Client: The target is a pseudouridine synthase RsuA/RluA-like domain-containing protein from Trypanosomatidae: MGTGAAFSADSKIYLALCVVVEPELTRVLLKGVLRDRAEPAVQTRYRIVKFFTPARLALVECRIQQGKKHQIRRHLASVGMPIVGDVVHGGAACIRPFIRRVALHALSISFVHPKTDAKICVTAPLPDDFQQALKTLNGQK

The starting antibody Fv, numbered sequentially along each chain, is: VH: QVQLVQSGAEVKKPGSSVKVSCKASGYDRDVYPINWVRQAPGQGLEWMGEIYVQDNKAYYNEKFKAKATITADKSTSTAYMELSSLRSEDTAVYYCAREDYMIPRAWAYWGQGTTVTVSS VL: DIQMTQSPSSLSASVGDRVTITCRASQDIGANLNWYQQKPGKAPKLLIYYASSLHSGVPSRFSGSGSGTDFTFTISSLQPEDIATYFCQQTQDEPPTFGGGTKVEIK

The two are predicted to dock like this:
């Protein structure tokens, strides 16, 4: 029986550019926790950072501890905010010409290496395509 | 271009209340929290809470939940913090702050601070 | 709450000296750490975010490093205008919490 303290190190923070499917989303809280139906411990903590109103898009910060397959993509789609470029979970309506991939970026990932027990932390600023998309959207009225 | 402008300094007696304001300018149509932070004389910074101005939803540090009431007026882009039942230990500078949307959780914008002095 | 232990609480150095300030978190915070500069009577100013990224307009003599629990802030060549108190801030968990500050003075 181990102490359990060694397994709390994982932390992953993402920024997602999302489509707002229902523009009058009064039920979508600006901050919350999303869960898998079958595995309630699988949680995505989210907060909306910015709306781009003419384009009907939102910038969403997401935090997870363990990443199940497409976890953030599934969770955001389930509340009417599928990620731009995520055809799998949001369909072709999520495609936008200004970014040619799923608009999901890992700002910070930290974890314990499974073989060495070394703590690994990787951070990355927004890539150029993502930054240009946001600047263009912010300039629209 | 976001600017945060706070209300002026206040001198209050113990037992009274005070309401500090923080007006945001340089608008975009976004939703992001305004944070409230206190700094007692010679002390560090303490986060008191945040408010999402668009939906008037506040989240508090438990330490200050009984002391502070955070509200907002979205029509004027102004956040408010009311401190109740003032005591001398509430003497501090109170700041509002918010993040830049391209670098979440980093507070790039700060108000100038509001000094609240509680003395008899 | 995550506690941030900052050291030293004050230091005195000459112009041109390398200055090093440390912060230690009571638990793993990844790279979710910011550094702020505060001059007397002024609001804090963001210098470094995500442990090591330099905010726009901040001189390159400022740098940060570290991850997990141990973090370092460095001024490579201290200038007279760098007299200030410096704070770290963790943003891993609510409440976000700050180090106690390091007052930097010129000898």
């Amino acid at each position: 029986m181990g102490t359990g303290a060694a397994f709390s190190a994982d932390s992953k923070i993402y920024l997602a550019l999302c489509v707002v499917v229902e523009p009058e989303l009064t039920r979508v809280l600006l901050k919350g926790v999303l869960r898998d139906r079958a595995e309630p411990a699988v949680q995505t903590r989210y907060r909306i950072v910015k709306f781009f109103t003419p384009a009907r898009l939102a910038l969403v910060e997401c935090r997870i501890q363990q990443g199940k397959k497409h976890q953030i993509r599934r969770h955001l789609a389930s509340v009417g905010m599928p990620i731009v470029g995520d055809v799998v979970h949001g369909g072709a309506a999520c495609i936008r010409p200004f970014i040619r991939r799923v608009a999901l970026h890992a700002l910070s990932i930290s974890f314990v290496h499974p073989k060495t027990d070394a703590k690994i932390c990787v951070t990355a600023p927004l890539p150029d395509d993502f930054q240009q998309a946001l600047k263009t959207l912010n300039g629209q009225k | 271009q976001v600017q945060l402008v706070q209300s002026g300094a206040e001198v209050k007696k113990p037992g009274s209340s005070v309401k500090v304001s923080c007006k945001a300018s340089g608008y975009d149509r976004d939703v992001y929290p305004i944070n409230w932070v206190r700094q007692a004389p010679g002390q560090g910074l303490e986060w008191m809470g945040e408010i999402y101005v668009q939906d008037n939803k506040a989240y508090y540090n438990e330490k200050f939940k009984a002391k502070a009431t955070i509200t907002a007026d979205k029509s004027t882009s102004t956040a408010y913090m009311e401190l109740s039942s003032l005591r001398s230990e509430d003497t501090a500078v109170y700041y509002c702050a918010r993040e830049d949307y391209m670098i979440p959780r980093a507070w790039a914008y700060w108000g100038q601070g509001t000094t609240v002095t509680v003395s008899s | 709450d995550i506690q941030m232990t900052q050291s030293p609480s004050s230091l005195s150095a000459s112009v041109g000296d390398r200055v090093t300030i440390t912060c230690r978190a009571s638990q793993d915070i990844g790279a979710n750490l910011n550094w702020y500069q505060q001059k007397p009577g002024k609001a804090p100013k963001l210098l470094i975010y995500y442990a090591s990224s330099l905010h726009s307009g901040v001189p390159s003599r400022f740098s940060g490093s570290g991850s997990g629990t141990d973090f370092t802030f460095t001024i490579s060549s201290l200038q007279p205008e760098d007299i200030a108190t410096y704070f770290c801030q963790q943003t891993q968990d609510e409440p976000p919490t700050f180090g106690g500050g390091t007052k930097v003075e010129i000898k």

Consultant: Every structure and effect here comes from computational prediction, not measurement.

Client: What does VL G30N do?

Consultant: Computed binding goes up. Gly30 in CDR-L1 only grazes the target's Ser110 and Cys121. Asparagine hydrogen-bonds to the target's Ser110, Lys119 and Asp10 backbone, so a small polar side chain seems to reach partners that glycine cannot. This becomes the working design.

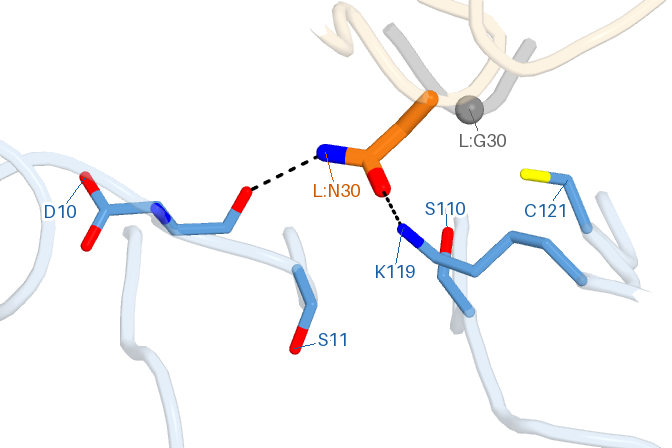
VL G30N, old side chain gray and new orange, with target residues including Asp10, Ser110 and Lys119 in blue. The close-ups each come from a single predicted structure, whose polar contacts are dashed; the description keeps to bonds found in a majority of the models.

Client: What about VL T91I/E94D?

Consultant: The predicted effect is positive, and both substitutions are kept. VL Ile91 retains threonine's backbone hydrogen bond to the target's Arg63, while the shorter VL Asp94 gives up glutamate's salt bridge with the target's Lys31. Elsewhere, VH Asp55 gains a salt bridge with the target's Arg27. The local contacts don't explain the improvement, and neither substitution can be credited alone.

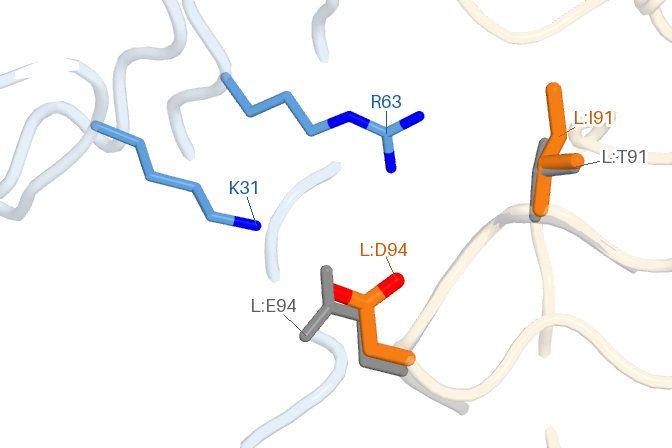
VL T91I/E94D with the target's Lys31 and Arg63.

Client: And VL Q27F/Y49I?

Consultant: Predicted affinity is about the same. Neither VL Gln27 nor VL Tyr49 has a lasting contact with the target. Phe27 merely brushes the target's Ser8 and Ile49 finds no partner, so the new hydrophobic groups appear to have little to bury against. The working design stays as it is.

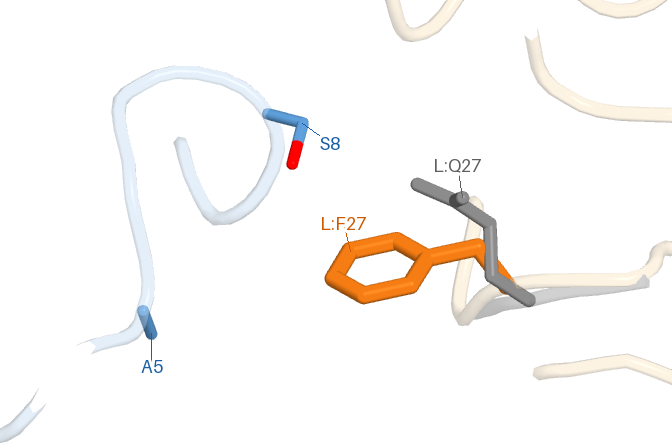
VL Q27F with the target's Ala5 and Ser8.

Client: How does VH Y52D with VL Y50L fare?

Consultant: The pair is predicted to be very harmful and is dropped. VH Tyr52 rests against the target's Leu30, and VL Tyr50 lightly touches the target's Leu107 and Thr123. With both rings gone, the antibody has no reliable modelled placement. Putting a charge beside a leucine may be costly, but the two effects can't be separated.

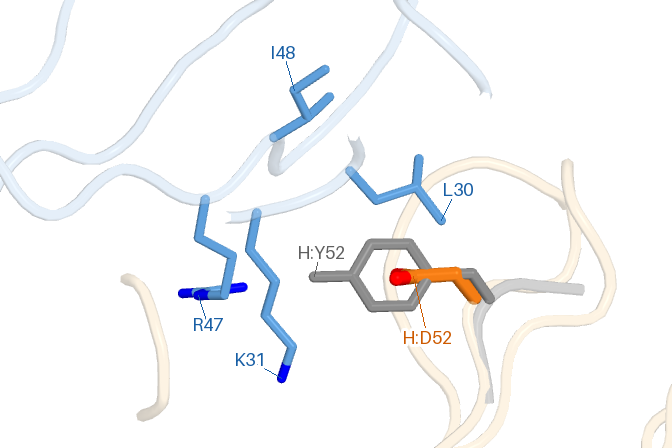
VH Y52D laid onto the earlier design's pose, with the target's Leu30, Lys31, Arg47 and Ile48.

Client: What happens with VH D55F/D100N?

Consultant: Computed binding hardly moves, so neither is adopted. VH Asp55 forms a salt bridge with the target's Arg27 and touches its Leu30, whereas phenylalanine lies against both without the charge pairing. VH position 100 has no regular partner either way. Nonpolar contact may make up for the lost bridge.

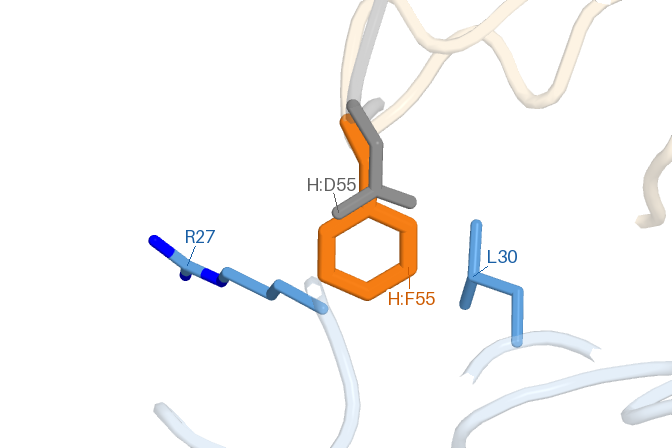
VH D55F with the target's Arg27 and Leu30.

Client: And VH D28G?

Consultant: It is predicted to be harmless, with no gain to carry forward. VH Asp28 hydrogen-bonds to the target's Asn138, and glycine makes no lasting contact, which suggests that this bond contributes little.

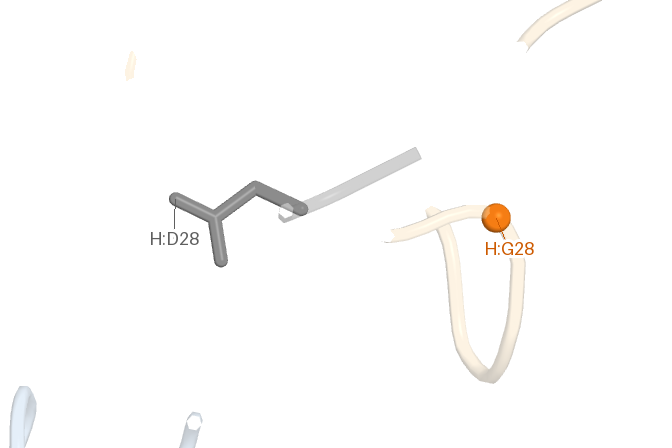
VH D28G, with the old binder laid onto the new pose and no target residue near enough to draw.

Client: What does VH E99S do?

Consultant: Predicted affinity is far lower, and glutamate stays. Glu99 in CDR-H3 forms a salt bridge with the target's Arg47, and with serine the prediction no longer settles on a trustworthy complex. Serine is short and neutral, so the site probably needs the charge, the reach or both.

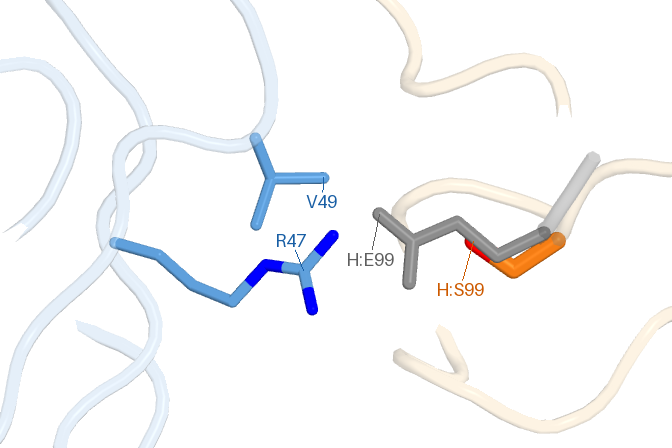
VH E99S with the target's Arg47 and Val49.

Client: What about VH D55I?

Consultant: Computed binding goes up, and this is the new working design. Aspartate's salt bridge with the target's Arg27 is gone, but isoleucine nestles against that arginine and the target's Leu30, and its backbone hydrogen-bonds to Arg27. VH Lys57 also gains contact with Arg27. Since the design with phenylalanine here made no difference, a compact branched shape may matter more than hydrophobicity alone.

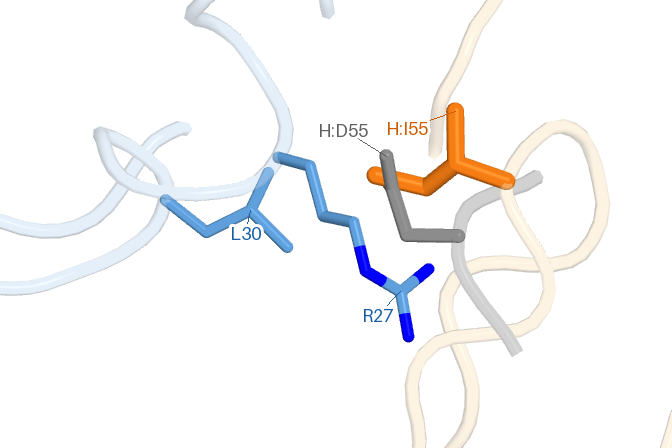
VH D55I with the target's Arg27 and Leu30.

Client: How about VH R105L?

Consultant: The predicted effect is strongly negative, so arginine remains. VH Arg105 forms a salt bridge with the target's Glu61 and lies against the target's Arg47 and Arg63, despite their like charge. Leucine only skims these residues, and some CDR-H1 contacts disappear too. Arginine's length and its pairing with Glu61 apparently outweigh any repulsion.

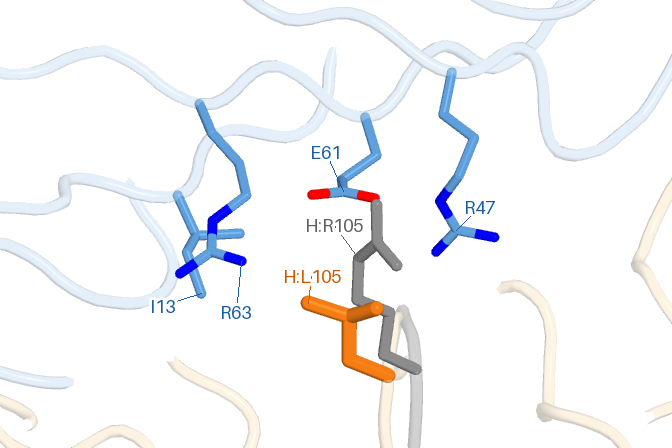
VH R105L with the target's Ile13, Arg47, Glu61 and Arg63.

Client: And VH D30P?

Consultant: Computed binding goes down sharply, and proline is not kept. VH Asp30 sits against the target's Lys50, Phe51 and Phe52, with a salt bridge to Lys50 and a hydrogen bond to the target's Thr53 backbone. Proline holds none of these, and the neighbouring VH Arg29 and Val31 lose backbone hydrogen bonds. The carboxylate seems to anchor CDR-H1, and proline may also distort the loop.

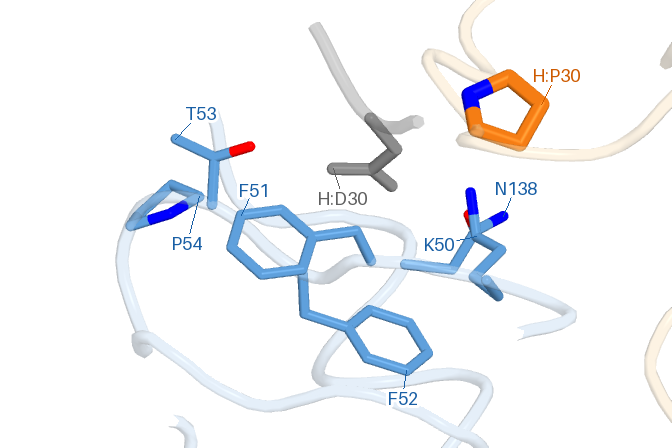
VH D30P with target residues including Lys50, Phe51, Phe52 and Thr53.

Client: What comes of VH R29F?

Consultant: It is predicted to be severely harmful and is set aside. VH Arg29 leans on the target's Thr53, hydrogen-bonds to it through its own backbone, and also bonds to the backbone of the target's Lys141. Phenylalanine leaves no dependable modelled arrangement, perhaps because a rigid, uncharged ring fits poorly where a flexible polar chain lies.

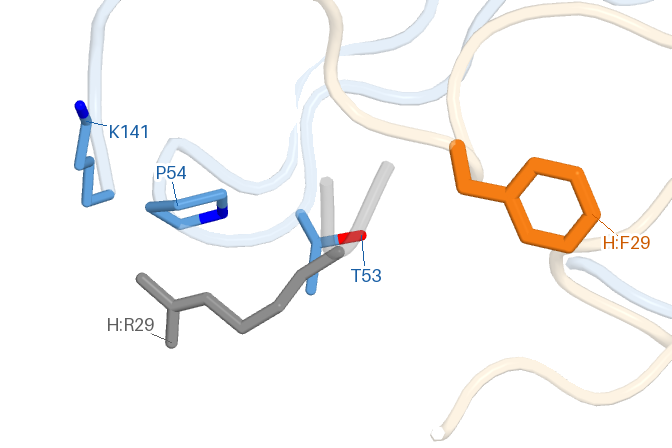
VH R29F laid onto the earlier design's pose, with the target's Thr53, Pro54 and Lys141.

Client: What about VL I91M?

Consultant: Predicted affinity is lower, so isoleucine stays. Both residues make the same backbone hydrogen bond to the target's Arg63. Farther off, VH Ile55 loses its hydrogen bond to the target's Arg27, and VH Glu99 its contact with the target's Val49. The side chain may influence how the loops sit, but its own contacts don't explain the drop.

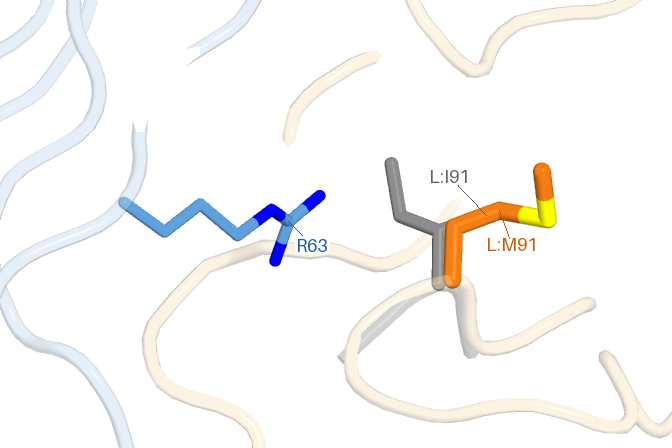
VL I91M with the target's Arg63.

Client: And VH V31E?

Consultant: Computed binding goes down a long way, and valine is retained. VH Val31 lies against the target's Phe51, and their backbones hydrogen-bond. Glutamate still touches Phe51 and gains a salt bridge with the target's Lys50, but the backbone bond is lost, as is VH Asp30's bridge to that same lysine. The new acid seems to take its neighbour's partner and unsettle the loop.

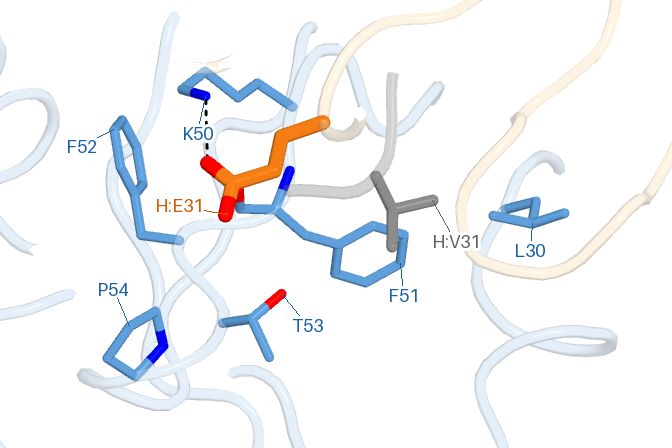
VH V31E with target residues including Lys50, Phe51 and Thr53.

Client: How does VH R29D fare?

Consultant: The predicted effect is negative, and the working design is unchanged. Aspartate keeps none of arginine's contacts with the target's Thr53 and Lys141, while VH Asp30 and Val31 lose hydrogen bonds to the target's backbone. Taken with the phenylalanine result, this suggests a need for a long, flexible, positive side chain.

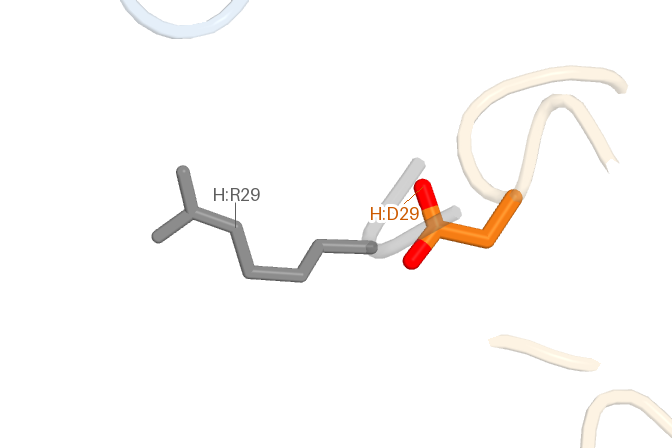
VH R29D, with the old binder laid onto the new pose and no target residue within drawing range.

Client: What does VH D30Y do?

Consultant: Predicted affinity is much lower, so aspartate stays. Tyrosine only brushes the target's Lys50, without aspartate's salt bridge or its bond to the target's Thr53 backbone. Although the target's Phe51 and Phe52 are nearby, the ring does not settle against them. As with proline, the missing carboxylate is a likely cause.

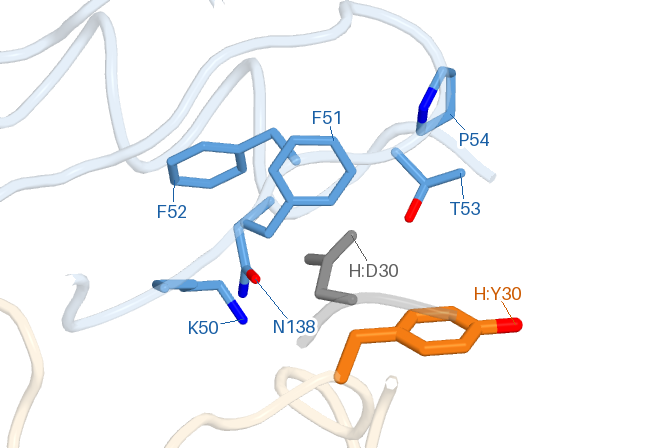
VH D30Y with target residues including Lys50, Phe51, Phe52 and Thr53.

Client: And VL N32R?

Consultant: The predicted effect is neutral, and it is not carried forward. VL Asn32 has only glancing contact with the target's Ile13 and Arg63. Arginine lies along Ile13 and hydrogen-bonds to the target's backbone at Asp10, Ser11 and Ser108. However, VH Ile55 loses its bond to the target's Arg27, and VH Arg105 sits less snugly against the target's Glu61, so gains and losses may cancel.

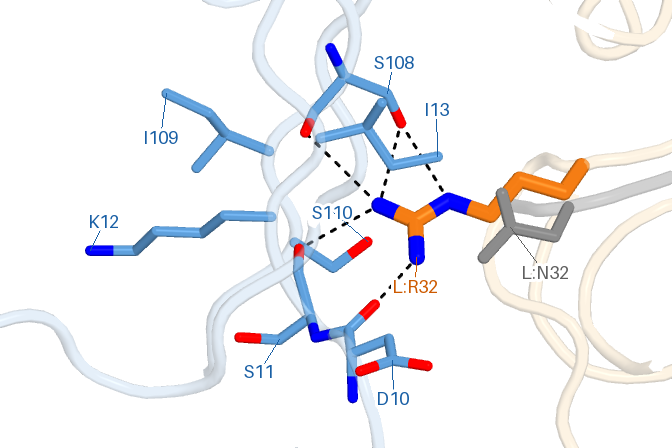
VL N32R with target residues including Asp10, Ser11, Ile13 and Ser108.

Client: What about VH R29K?

Consultant: It is predicted to be harmless but no better, so arginine stays. Lysine preserves the contact and backbone hydrogen bond with the target's Thr53, losing only the bond to the target's Lys141, which therefore looks dispensable. Unlike phenylalanine and aspartate, lysine shares arginine's reach and positive charge.

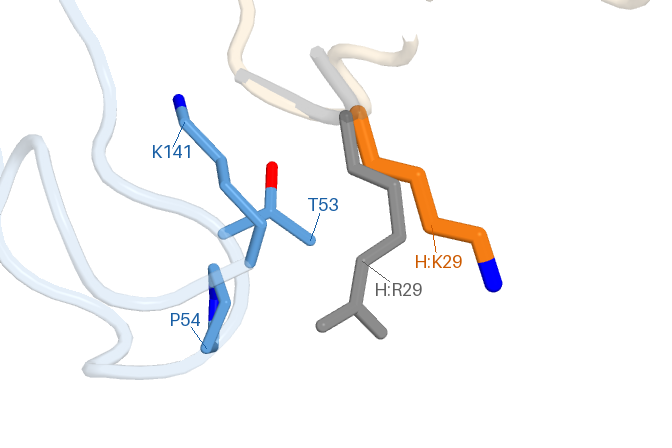
VH R29K with the target's Thr53, Pro54 and Lys141.

Client: Which design is best overall?

Consultant: The one carrying VH D55I and VL G30N/T91I/E94D. Its predicted affinity is far higher than the starting antibody's, and its interface is modelled with confidence.

Its sequence is: VH: QVQLVQSGAEVKKPGSSVKVSCKASGYDRDVYPINWVRQAPGQGLEWMGEIYVQINKAYYNEKFKAKATITADKSTSTAYMELSSLRSEDTAVYYCAREDYMIPRAWAYWGQGTTVTVSS VL: DIQMTQSPSSLSASVGDRVTITCRASQDINANLNWYQQKPGKAPKLLIYYASSLHSGVPSRFSGSGSGTDFTFTISSLQPEDIATYFCQQIQDDPPTFGGGTKVEIK

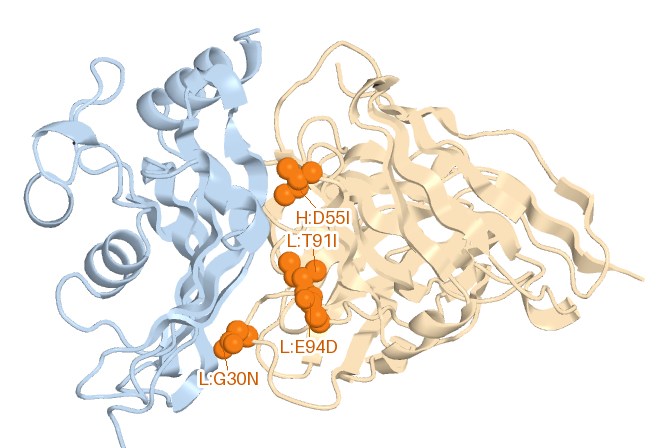
The final complex, target pale blue and binder pale orange, with side chains that differ from the start as orange spheres.

Client: So what does this target want from a binder?

Consultant: The predictions favor a CDR-H1 fitted closely to the target's Lys50 through Thr53, with arginine or lysine at VH 29, aspartate at VH 30 and valine at VH 31. In CDR-H3 they favor complementary charges: VH Glu99 for the target's Arg47, and VH Arg105 for its Glu61. VH Tyr101, Met102 and Pro104 cover hydrophobic target residues including Leu15, Leu59 and Leu134, though their importance is untested.

They also favor isoleucine at VH 55 against the target's Arg27 and Leu30, asparagine at VL 30 near the target's Ser110 and Lys119, and isoleucine over methionine at VL 91. They argue against removing the CDR-H3 charges, replacing VH Tyr52 and VL Tyr50 together, or placing a ring at VH 29 or 30 or an acid at VH 29 or 31. New polar contacts bring no predicted gain here when they cost established ones.